# Reshaping a nanobody against archaeal eL30

How does a binder grip a protruding proline and phenylalanine while also satisfying the polar backbone and charged side chains beside them? That is the problem at this site on eL30, an archaeal protein of the large ribosomal subunit.

Target sequence: MAVDISKEIRRAVDSGKTVFGLKQSSKSVLTGSGKLLIVAGNTPAKIREKAIGEAGVSSIPVYEFNGSGLELGSVCGKPFTVSLMVVEDEGKSKVVEAVTKKAVKAK

Starting nanobody: QWQLVESGGGLVQAGGSLRLSCTASGFTVSEHETGWYRQTAGNEREWVAFILYGGLLRYADSVKGRFTISRDNAKNTVYLQMNSLKPEDTAVYYCAAYDDDQGELSWGQGTPVTVSS

Here is the predicted structure of the unmutated complex.
């Protein structure tokens, strides 16, 4: 069965540890606490480029969510818009594996 | 400092209506996604209704068609009009504002609502 990345993101939020927003995401990535950076498809370019660059320096994988910050917020079970988030502990989810496996399979 | 003060809670009969108010200070409600959560005893807070950027309104499925969120920018106040109330709507209602830089909600102290059968 193909892994539903959106379901795994929600499971990470519900069972693991995730942070949202510009400041918390940057801190998580730069301090090495983060395991996966997730960026919404409509995140403003300057914010996106800074976040992806920081993740690159910290060797943290990046998943570019196929949808808006509104949709990512919904996936996370939040009423607010999510432009950036970081998974620090995937909990019971397989979100990090799902991102890695999807990239390999898409070859 | 962000402050949120709720009012309007109380006891109401099933089928009745109640209007909650949340007055904000330290920030402008129109510049931040703001709304309402509720909490029943022994459970986590659950969101109810939110006003997003651009004025987009979002409602939890359990309250759609019965609750209406609105905002008065001149008074820096957010409202929740609750109609056709049911006993399962009994909860402490919290105003919340999303600080997107910090990735956190700021909370009011809550206003209790009891819906009797």
């Amino acid at each position: 069965m193909a892994v539903d990345i959106s379901k795994e993101i929600r499971r990470a939020v519900d069972s693991g540890k995730t942070v949202f927003g510009l400041k918390q995401s940057s801190k998580s990535v730069l301090t090495g606490s983060g395991k996966l950076l997730i960026v919404a498809g409509n995140t403003p370019a300057k914010i996106r480029e800074k976040a992806i660059g920081e993740a690159g320096v910290s060797s943290i994988p990046v998943y570019e969510f196929n949808g808006s910050g509104l949709e990512l917020g919904s996936v996370c079970g939040k009423p607010f818009t999510v432009s950036l988030m970081v998974v620090e502990d995937e909990g019971k989810s397989k979100v990090v594996e799902a991102v890695t496996k999807k990239a390999v399979k898409a070859k | 400092q962000w402050q949120l003060v709720e009012s309007g809670g109380g006891l109401v009969q099933a089928g009745g209506s109640l209007r909650l108010s949340c007055t904000a200070s330290g920030f402008t409600v129109s510049e931040h996604e703001t709304g309402w959560y509720r909490q029943t005893a022994g459970n986590e807070r659950e969101w109810v209704a939110f006003i997003l950027y651009g004025g987009l309104l979002r409602y939890a499925d359990s309250v759609k068609g019965r609750f209406t969120i609105s905002r008065d920018n001149a008074k820096n106040t957010v409202y929740l009009q609750m109609n056709s109330l049911k006993p399962e709507d009994t909860a402490v209602y919290y105003c919340a504002a999303y600080d997107d830089d910090q990735g956190e909600l700021s909370w009011g102290q809550g206003t209790p609502v009891t819906v009797s059968s």

Numbering is sequential along each chain, with no antibody scheme applied. All structures and outcomes here are computed, and none has been tested at the bench.

Initially, the binder's Tyr37, Trp47 and Phe50 surround target Pro79, while its Glu33, Tyr98 and Leu105 meet target Phe80. Its CDR3 loop runs past target Lys23 and Gln24. Every swap is in the binder, and each variant is built on the template, the best design so far.

## Glu33 to Asp, Gln102 to Glu

In CDR1, Glu33 touches target Phe80 and hydrogen-bonds to Thr81. In CDR3, Gln102 bonds through its backbone to target Gln24. With both swapped, the binder is predicted to bind more readily, and this becomes the template.

The old contacts persist, and Glu102 adds a salt bridge to target Lys23. That pairing plausibly helps, though neither swap is tested alone.

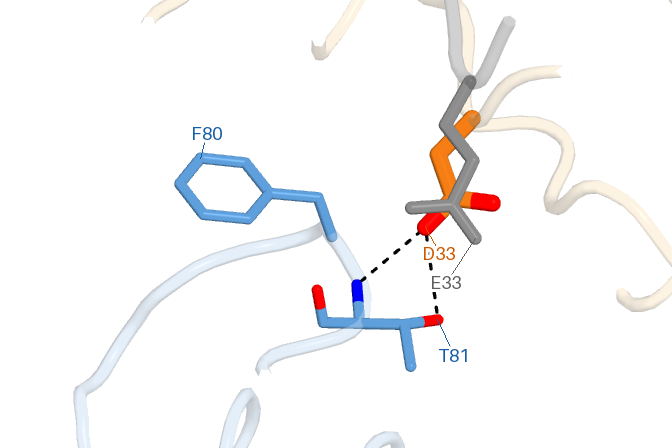
Glu33 to Asp, with the old side chain gray, the new one orange, and target Phe80 and Thr81 blue. Throughout, dashed lines are the polar contacts of just the one model drawn; the text counts only contacts that most of the models share.

## Glu102 to Phe

An aromatic ring replaces the acid paired with target Lys23. The predicted outcome is a less stable complex, so Glu102 stays.

Phe102 rests against the lysine but cannot balance its charge, and binder Gly103 loses its backbone bond to target Gln24. The new packing probably fails to repay those losses.

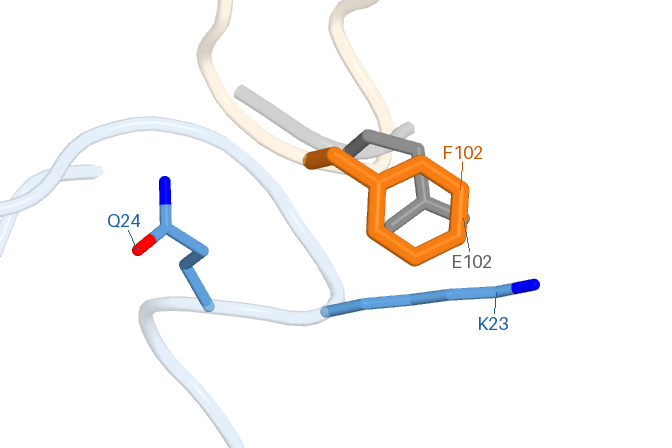
Glu102 to Phe beside target Lys23 and Gln24.

## Arg58 to Ser, Tyr98 to Phe

Arg58, in CDR2, hydrogen-bonds to target Ser74 and the backbone of Lys78 and Pro79, and leans on that proline. Tyr98 touches target Phe80. When these swaps enter the template, predicted binding declines sharply, and both are dropped.

Ser58 makes no lasting contact, Phe98 still meets target Phe80, and binder Asp101 loses its backbone bond to target Leu22. Lost bulk at 58 or the missing hydroxyl at 98 could be responsible.

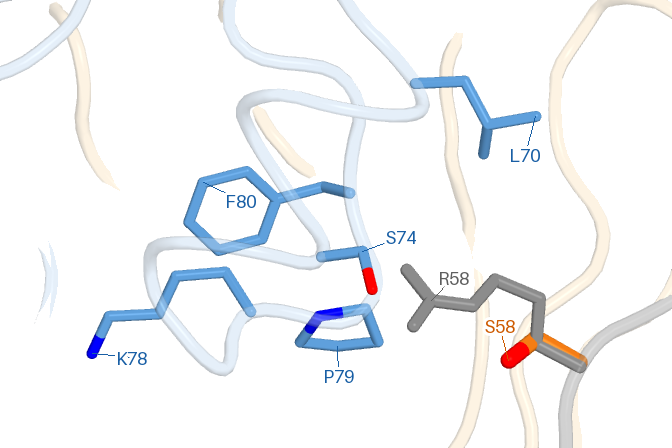
Arg58 to Ser near target Ser74, Lys78 and Pro79.

## Tyr53 to Ala

Tyr53, in CDR2, has no consistent partner on the target. Set against the template, the alanine variant shows superior predicted binding and is carried forward.

Ala53 has no partner either, so the contacts do not explain the gain.

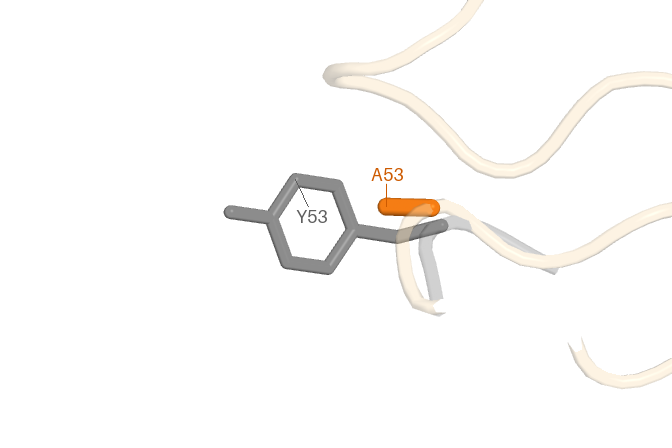
Tyr53 to Ala, with no target residue close enough to draw.

## Phe50 to Glu

Phe50 lays its ring against target Pro79. Our model suggests that glutamate here greatly hinders recognition, so Phe50 stays.

The binder can no longer be placed reliably. A proline ring offers a carboxylate nothing in exchange for shedding water, which is a likely cause.

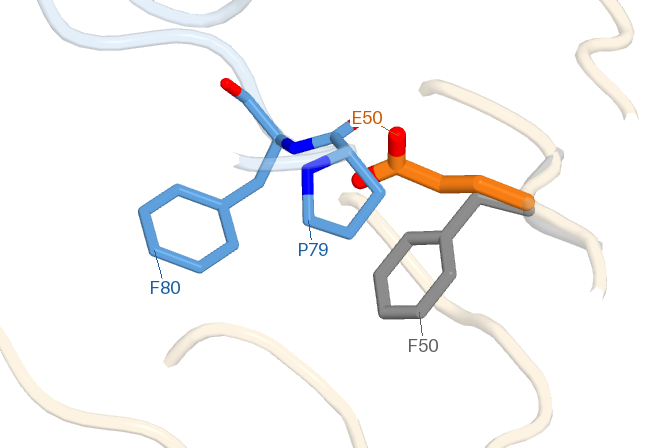
Phe50 to Glu, overlaid on the template's pose, near target Pro79 and Phe80.

## Tyr98 to Glu, Leu105 to His

Both original CDR3 residues press against target Phe80. Assuming the binder acquires these swaps, the complex is expected to be far less stable. Neither is kept.

No trustworthy arrangement emerges. Together, the more polar side chains probably make a poor cover for a phenyl ring.

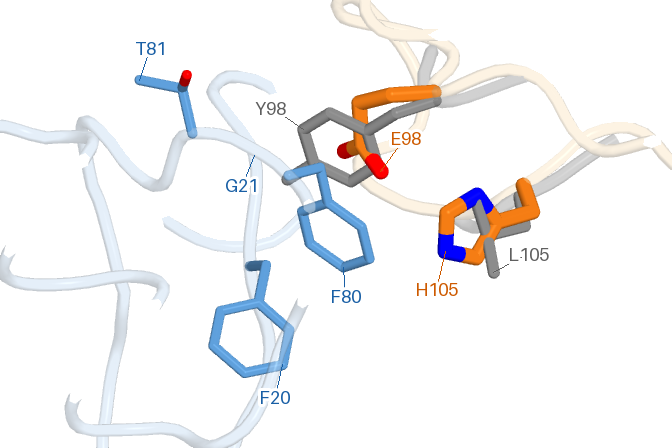
Tyr98 to Glu and Leu105 to His, overlaid on the template's pose, near target Phe20 and Phe80.

## Asp33 to Ser, Tyr98 to Pro

Asp33 hydrogen-bonds to target Thr81 and, like Tyr98, touches target Phe80. So altered, the binder is predicted to bind far less readily, and the template stands.

Pro98 still reaches the target's phenylalanine, but Ser33 only grazes it and loses the threonine bonds. Binder Tyr37 and Leu56 also lose their packing, suggesting a wider disturbance.

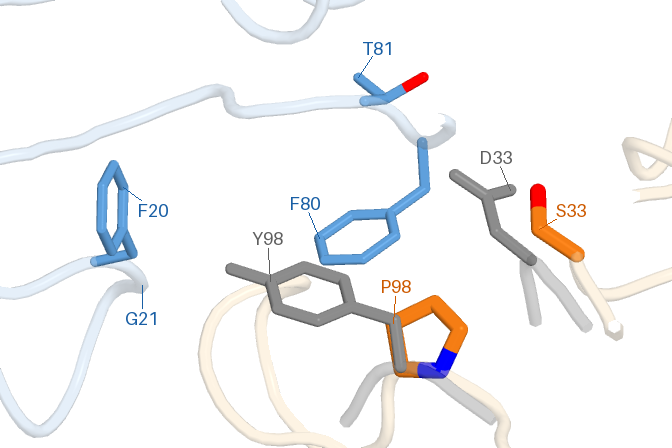
Asp33 to Ser and Tyr98 to Pro near target Phe80 and Thr81.

## Asp101 to Asn, Leu105 to Phe

Asp101 pairs backbone to backbone with target Leu22 and Lys23, while Leu105 touches target Phe80. The computed outcome is a strongly destabilized complex, and both swaps are discarded.

Asn101 keeps only the bond to the lysine, and Phe105 still meets the target's ring. Looser backbone pairing or crowding at 105 might account for it.

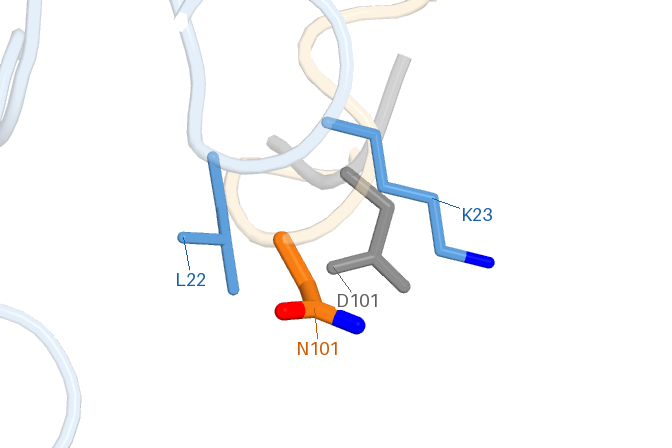
Asp101 to Asn beside target Leu22 and Lys23.

## Asp33 to Tyr, Tyr98 to Lys

Both original residues flank target Phe80, with the aspartate also bonding to target Thr81. When these swaps are introduced, modelled binding falls steeply, so the template stays.

The binder's placement becomes uncertain. A bulky ring in a small acid's place, or a positive charge in the packed patch, could be the obstacle.

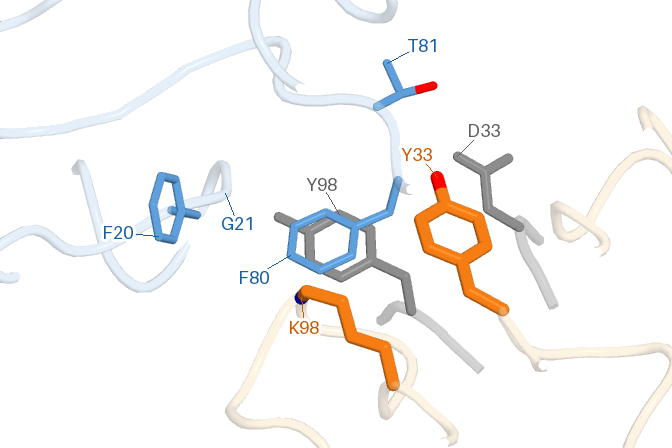
Asp33 to Tyr and Tyr98 to Lys near target Phe80 and Thr81.

## His32 to Tyr, Arg58 to Leu

His32, in CDR1, makes no sustained contact. Arg58 now touches target Leu70 as well as Pro79, alongside its hydrogen bonds. Compared with the template, this variant is about equal in predicted binding and is not adopted.

Tyr32 stays uninvolved, and Leu58 retains only the proline contact. The arginine's hydrogen bonds may therefore be dispensable.

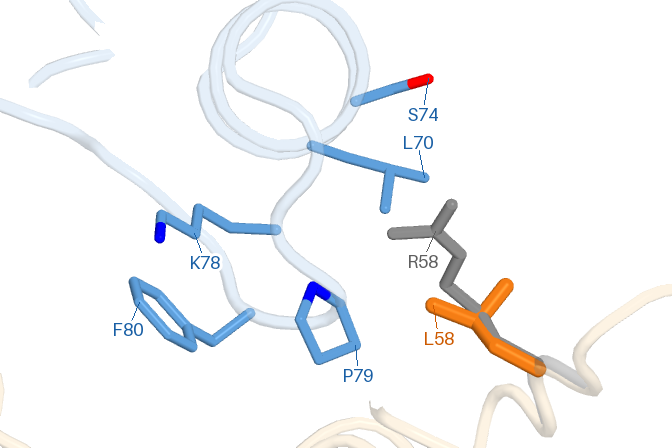
Arg58 to Leu near target Leu70, Ser74 and Pro79.

## Asp100 to Glu, Asp101 to Leu

Both CDR3 aspartates bond backbone to backbone with target Leu22, and Asp101 also with target Lys23. Our model suggests that the pair of swaps enhances recognition, making this the new template.

The backbone bonds survive. Both new side chains now lie against target Leu22, and Leu101 also against target Lys23. Their extra hydrocarbon probably adds useful packing, though the credit cannot be divided.

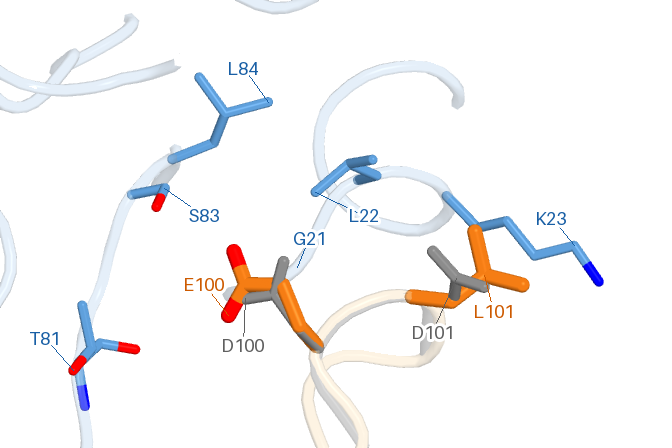
Asp100 to Glu and Asp101 to Leu near target Leu22 and Lys23.

## Phe50 to Tyr, Gly103 to Asn

Phe50 covers target Pro79, while Gly103 skims target Phe20, Gly21 and Gln24. Should the binder take both swaps, the complex is expected to be much less stable. Neither is retained.

No dependable placement is found. There may be too little room for a hydroxyl at 50 or a side chain at 103.

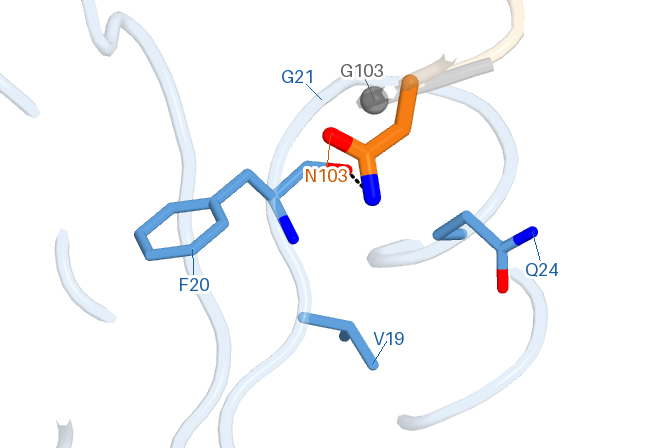
Gly103 to Asn near target Phe20, Gly21 and Gln24.

## Tyr98 to Phe, Leu105 to Phe

Tyr98 and Leu105 share target Phe80. Carrying phenylalanine at both positions, the binder is predicted to bind much less readily, so the template holds.

Both rings still reach their partner, but binder Leu101 stops packing against target Leu22. Exact shape, or the tyrosine hydroxyl, seems to matter beyond greasiness.

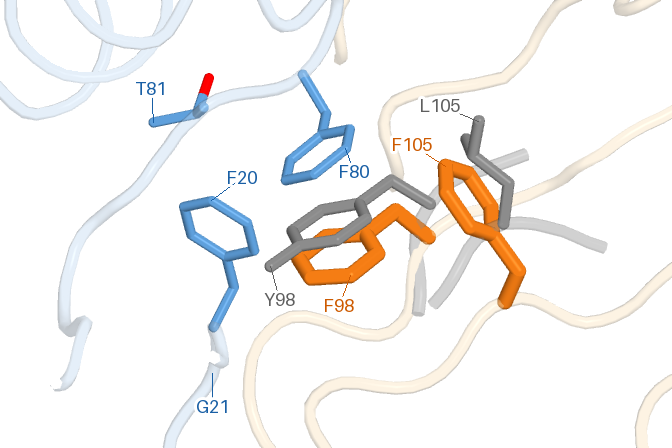
Tyr98 to Phe and Leu105 to Phe near target Phe20 and Phe80.

## Glu104 to Arg

Glu104, in CDR3, only brushes target Gln24. Reversing its charge leaves the complex's predicted stability essentially unchanged, and Glu104 stays.

Arg104 makes the same glancing contact, so charge here probably matters little.

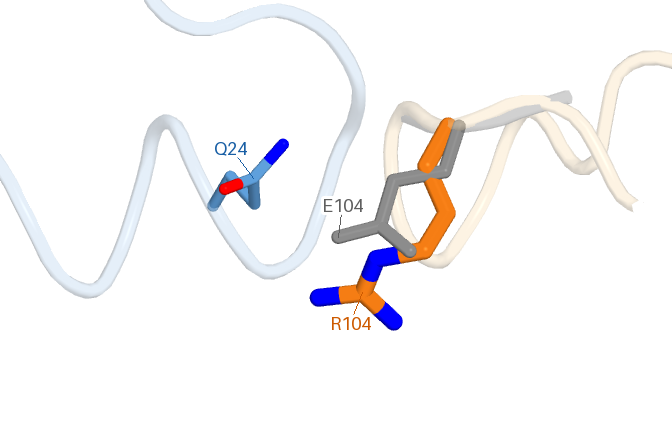
Glu104 to Arg beside target Gln24.

## Leu56 to Ile

Leu56, in CDR2, rests on target Leu70. When isoleucine takes its place, predicted binding holds steady, and the template is kept.

Ile56 scarcely reaches that leucine, suggesting that the contact contributes little.

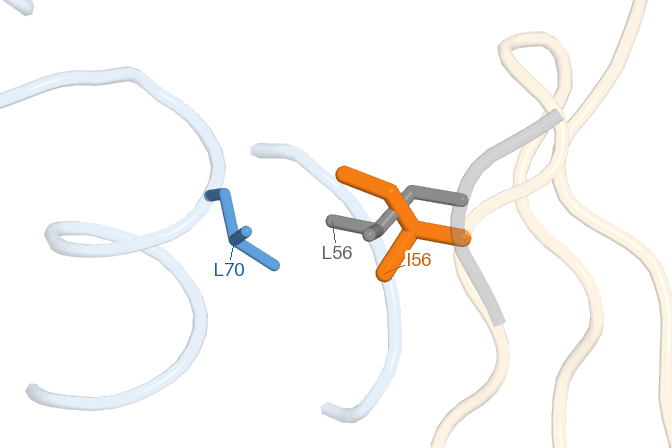
Leu56 to Ile beside target Leu70.

## Phe50 to Thr

A small branched residue replaces the ring on target Pro79. Set against the template, the variant is far inferior in predicted binding and is dropped.

Thr50 hardly meets the proline, and binder Arg58 loses its hydrogen bonds, although binder Leu52 gains contact with target Leu70. Threonine is probably too small to fill the ring's space.

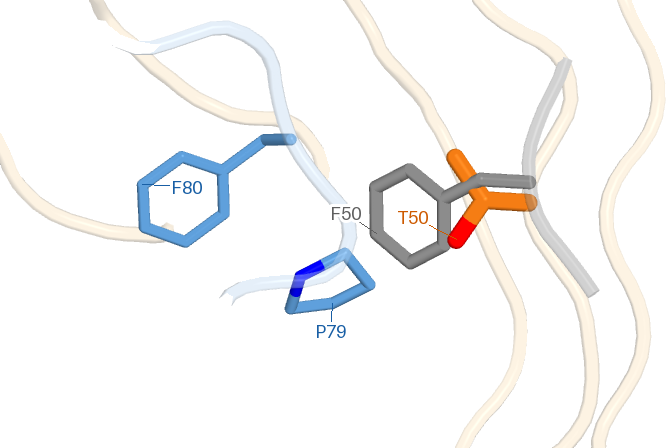
Phe50 to Thr near target Pro79 and Phe80.

## Arg58 to Leu

This time Arg58, which contacts target Leu70, Ser74, Lys78 and Pro79, is swapped alone. Our model suggests that recognition is essentially unaffected, and the arginine stays.

Leu58 again touches only the proline. That nonpolar contact may be enough, perhaps because the arginine's hydrogen bonds largely replace ones made with water.

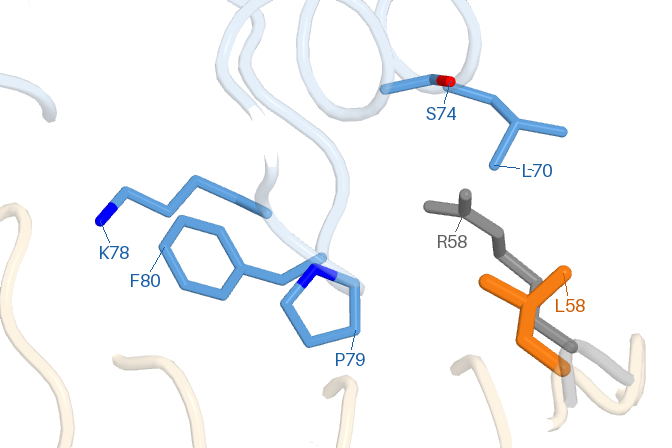
Arg58 to Leu near target Ser74, Lys78 and Pro79.

## Asp33 to Ile, Leu52 to Ile

Asp33 touches target Phe80 and bonds to Thr81, while Leu52 in CDR2 lightly brushes the same loop and target Leu70. If the binder acquires both isoleucines, the complex is expected to be far less stable. Both are rejected.

The binder finds no convincing position. Isoleucine's side chain cannot hydrogen-bond to the threonine, a plausible cause, though altered branching at 52 may contribute.

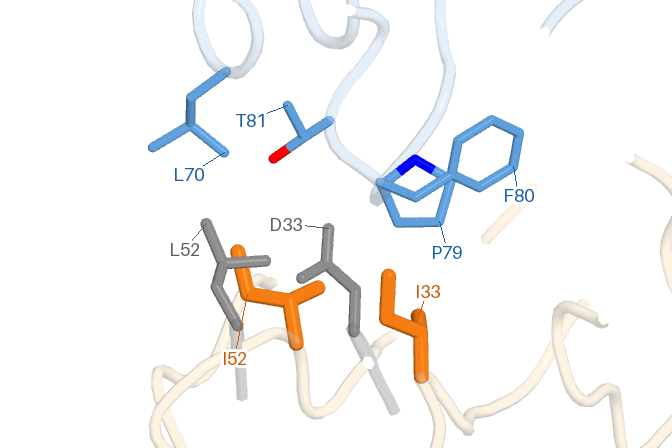
Asp33 to Ile and Leu52 to Ile near target Leu70, Phe80 and Thr81.

## Tyr98 to Leu, Glu102 to Asp

Tyr98 touches target Phe80, and Glu102 pairs with target Lys23. With these swaps, the binder is predicted to bind far less readily, and neither is kept.

Leu98 still meets the ring, but Asp102 lacks the salt bridge, and binder Glu100 loses its backbone bond to target Leu22. The shorter acid may not reach, and leucine may shift the packing.

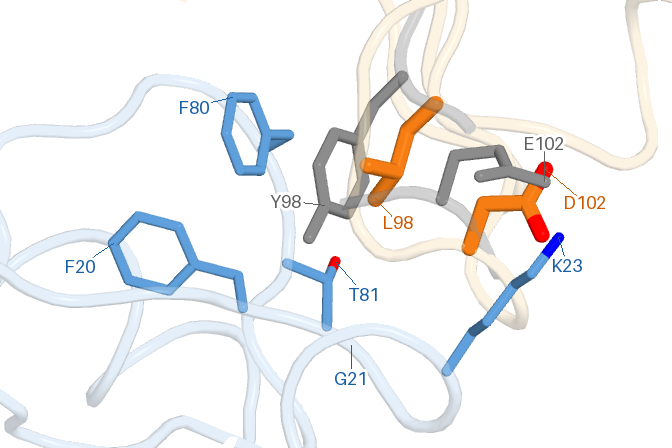
Tyr98 to Leu and Glu102 to Asp near target Lys23 and Phe80.

## The resulting nanobody

The best design combines Glu33 to Asp, Tyr53 to Ala, Asp100 to Glu, Asp101 to Leu and Gln102 to Glu. Its predicted binding is far better than the starting nanobody's, and its interface is modelled with confidence.

Final sequence: QWQLVESGGGLVQAGGSLRLSCTASGFTVSEHDTGWYRQTAGNEREWVAFILAGGLLRYADSVKGRFTISRDNAKNTVYLQMNSLKPEDTAVYYCAAYDELEGELSWGQGTPVTVSS

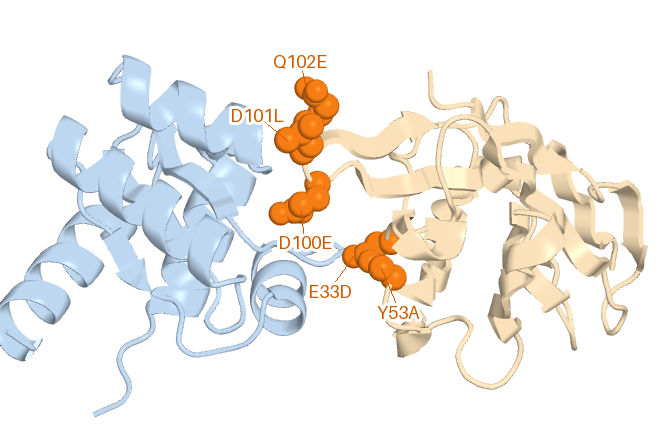
The final complex, with the target pale blue, the binder pale orange and the swapped side chains as orange spheres.

## What this target wants

The predictions favor an aromatic cradle for target Pro79, made of binder Tyr37, Trp47 and Phe50, though only Phe50 is probed. Around target Phe80 they favor binder Tyr98 and Leu105, with an acid at 33 bonding to target Thr81. That evidence comes entirely from paired swaps.

Along target Leu22 and Lys23, they favor CDR3 backbone pairing, side chains able to pack at 100 and 101, and a glutamate at 102 that reaches the lysine. Binder position 58 accepts arginine or leucine, 56 and 104 tolerate the swaps tried, and 53 prefers alanine to tyrosine for no evident reason.

The predictions argue against small or charged residues at binder position 50, giving up the acid at 33, and breaking the salt bridge from 102. They also discourage disturbing Tyr98 and Leu105, since every variant that changes either fares far worse, even when the replacement is nonpolar.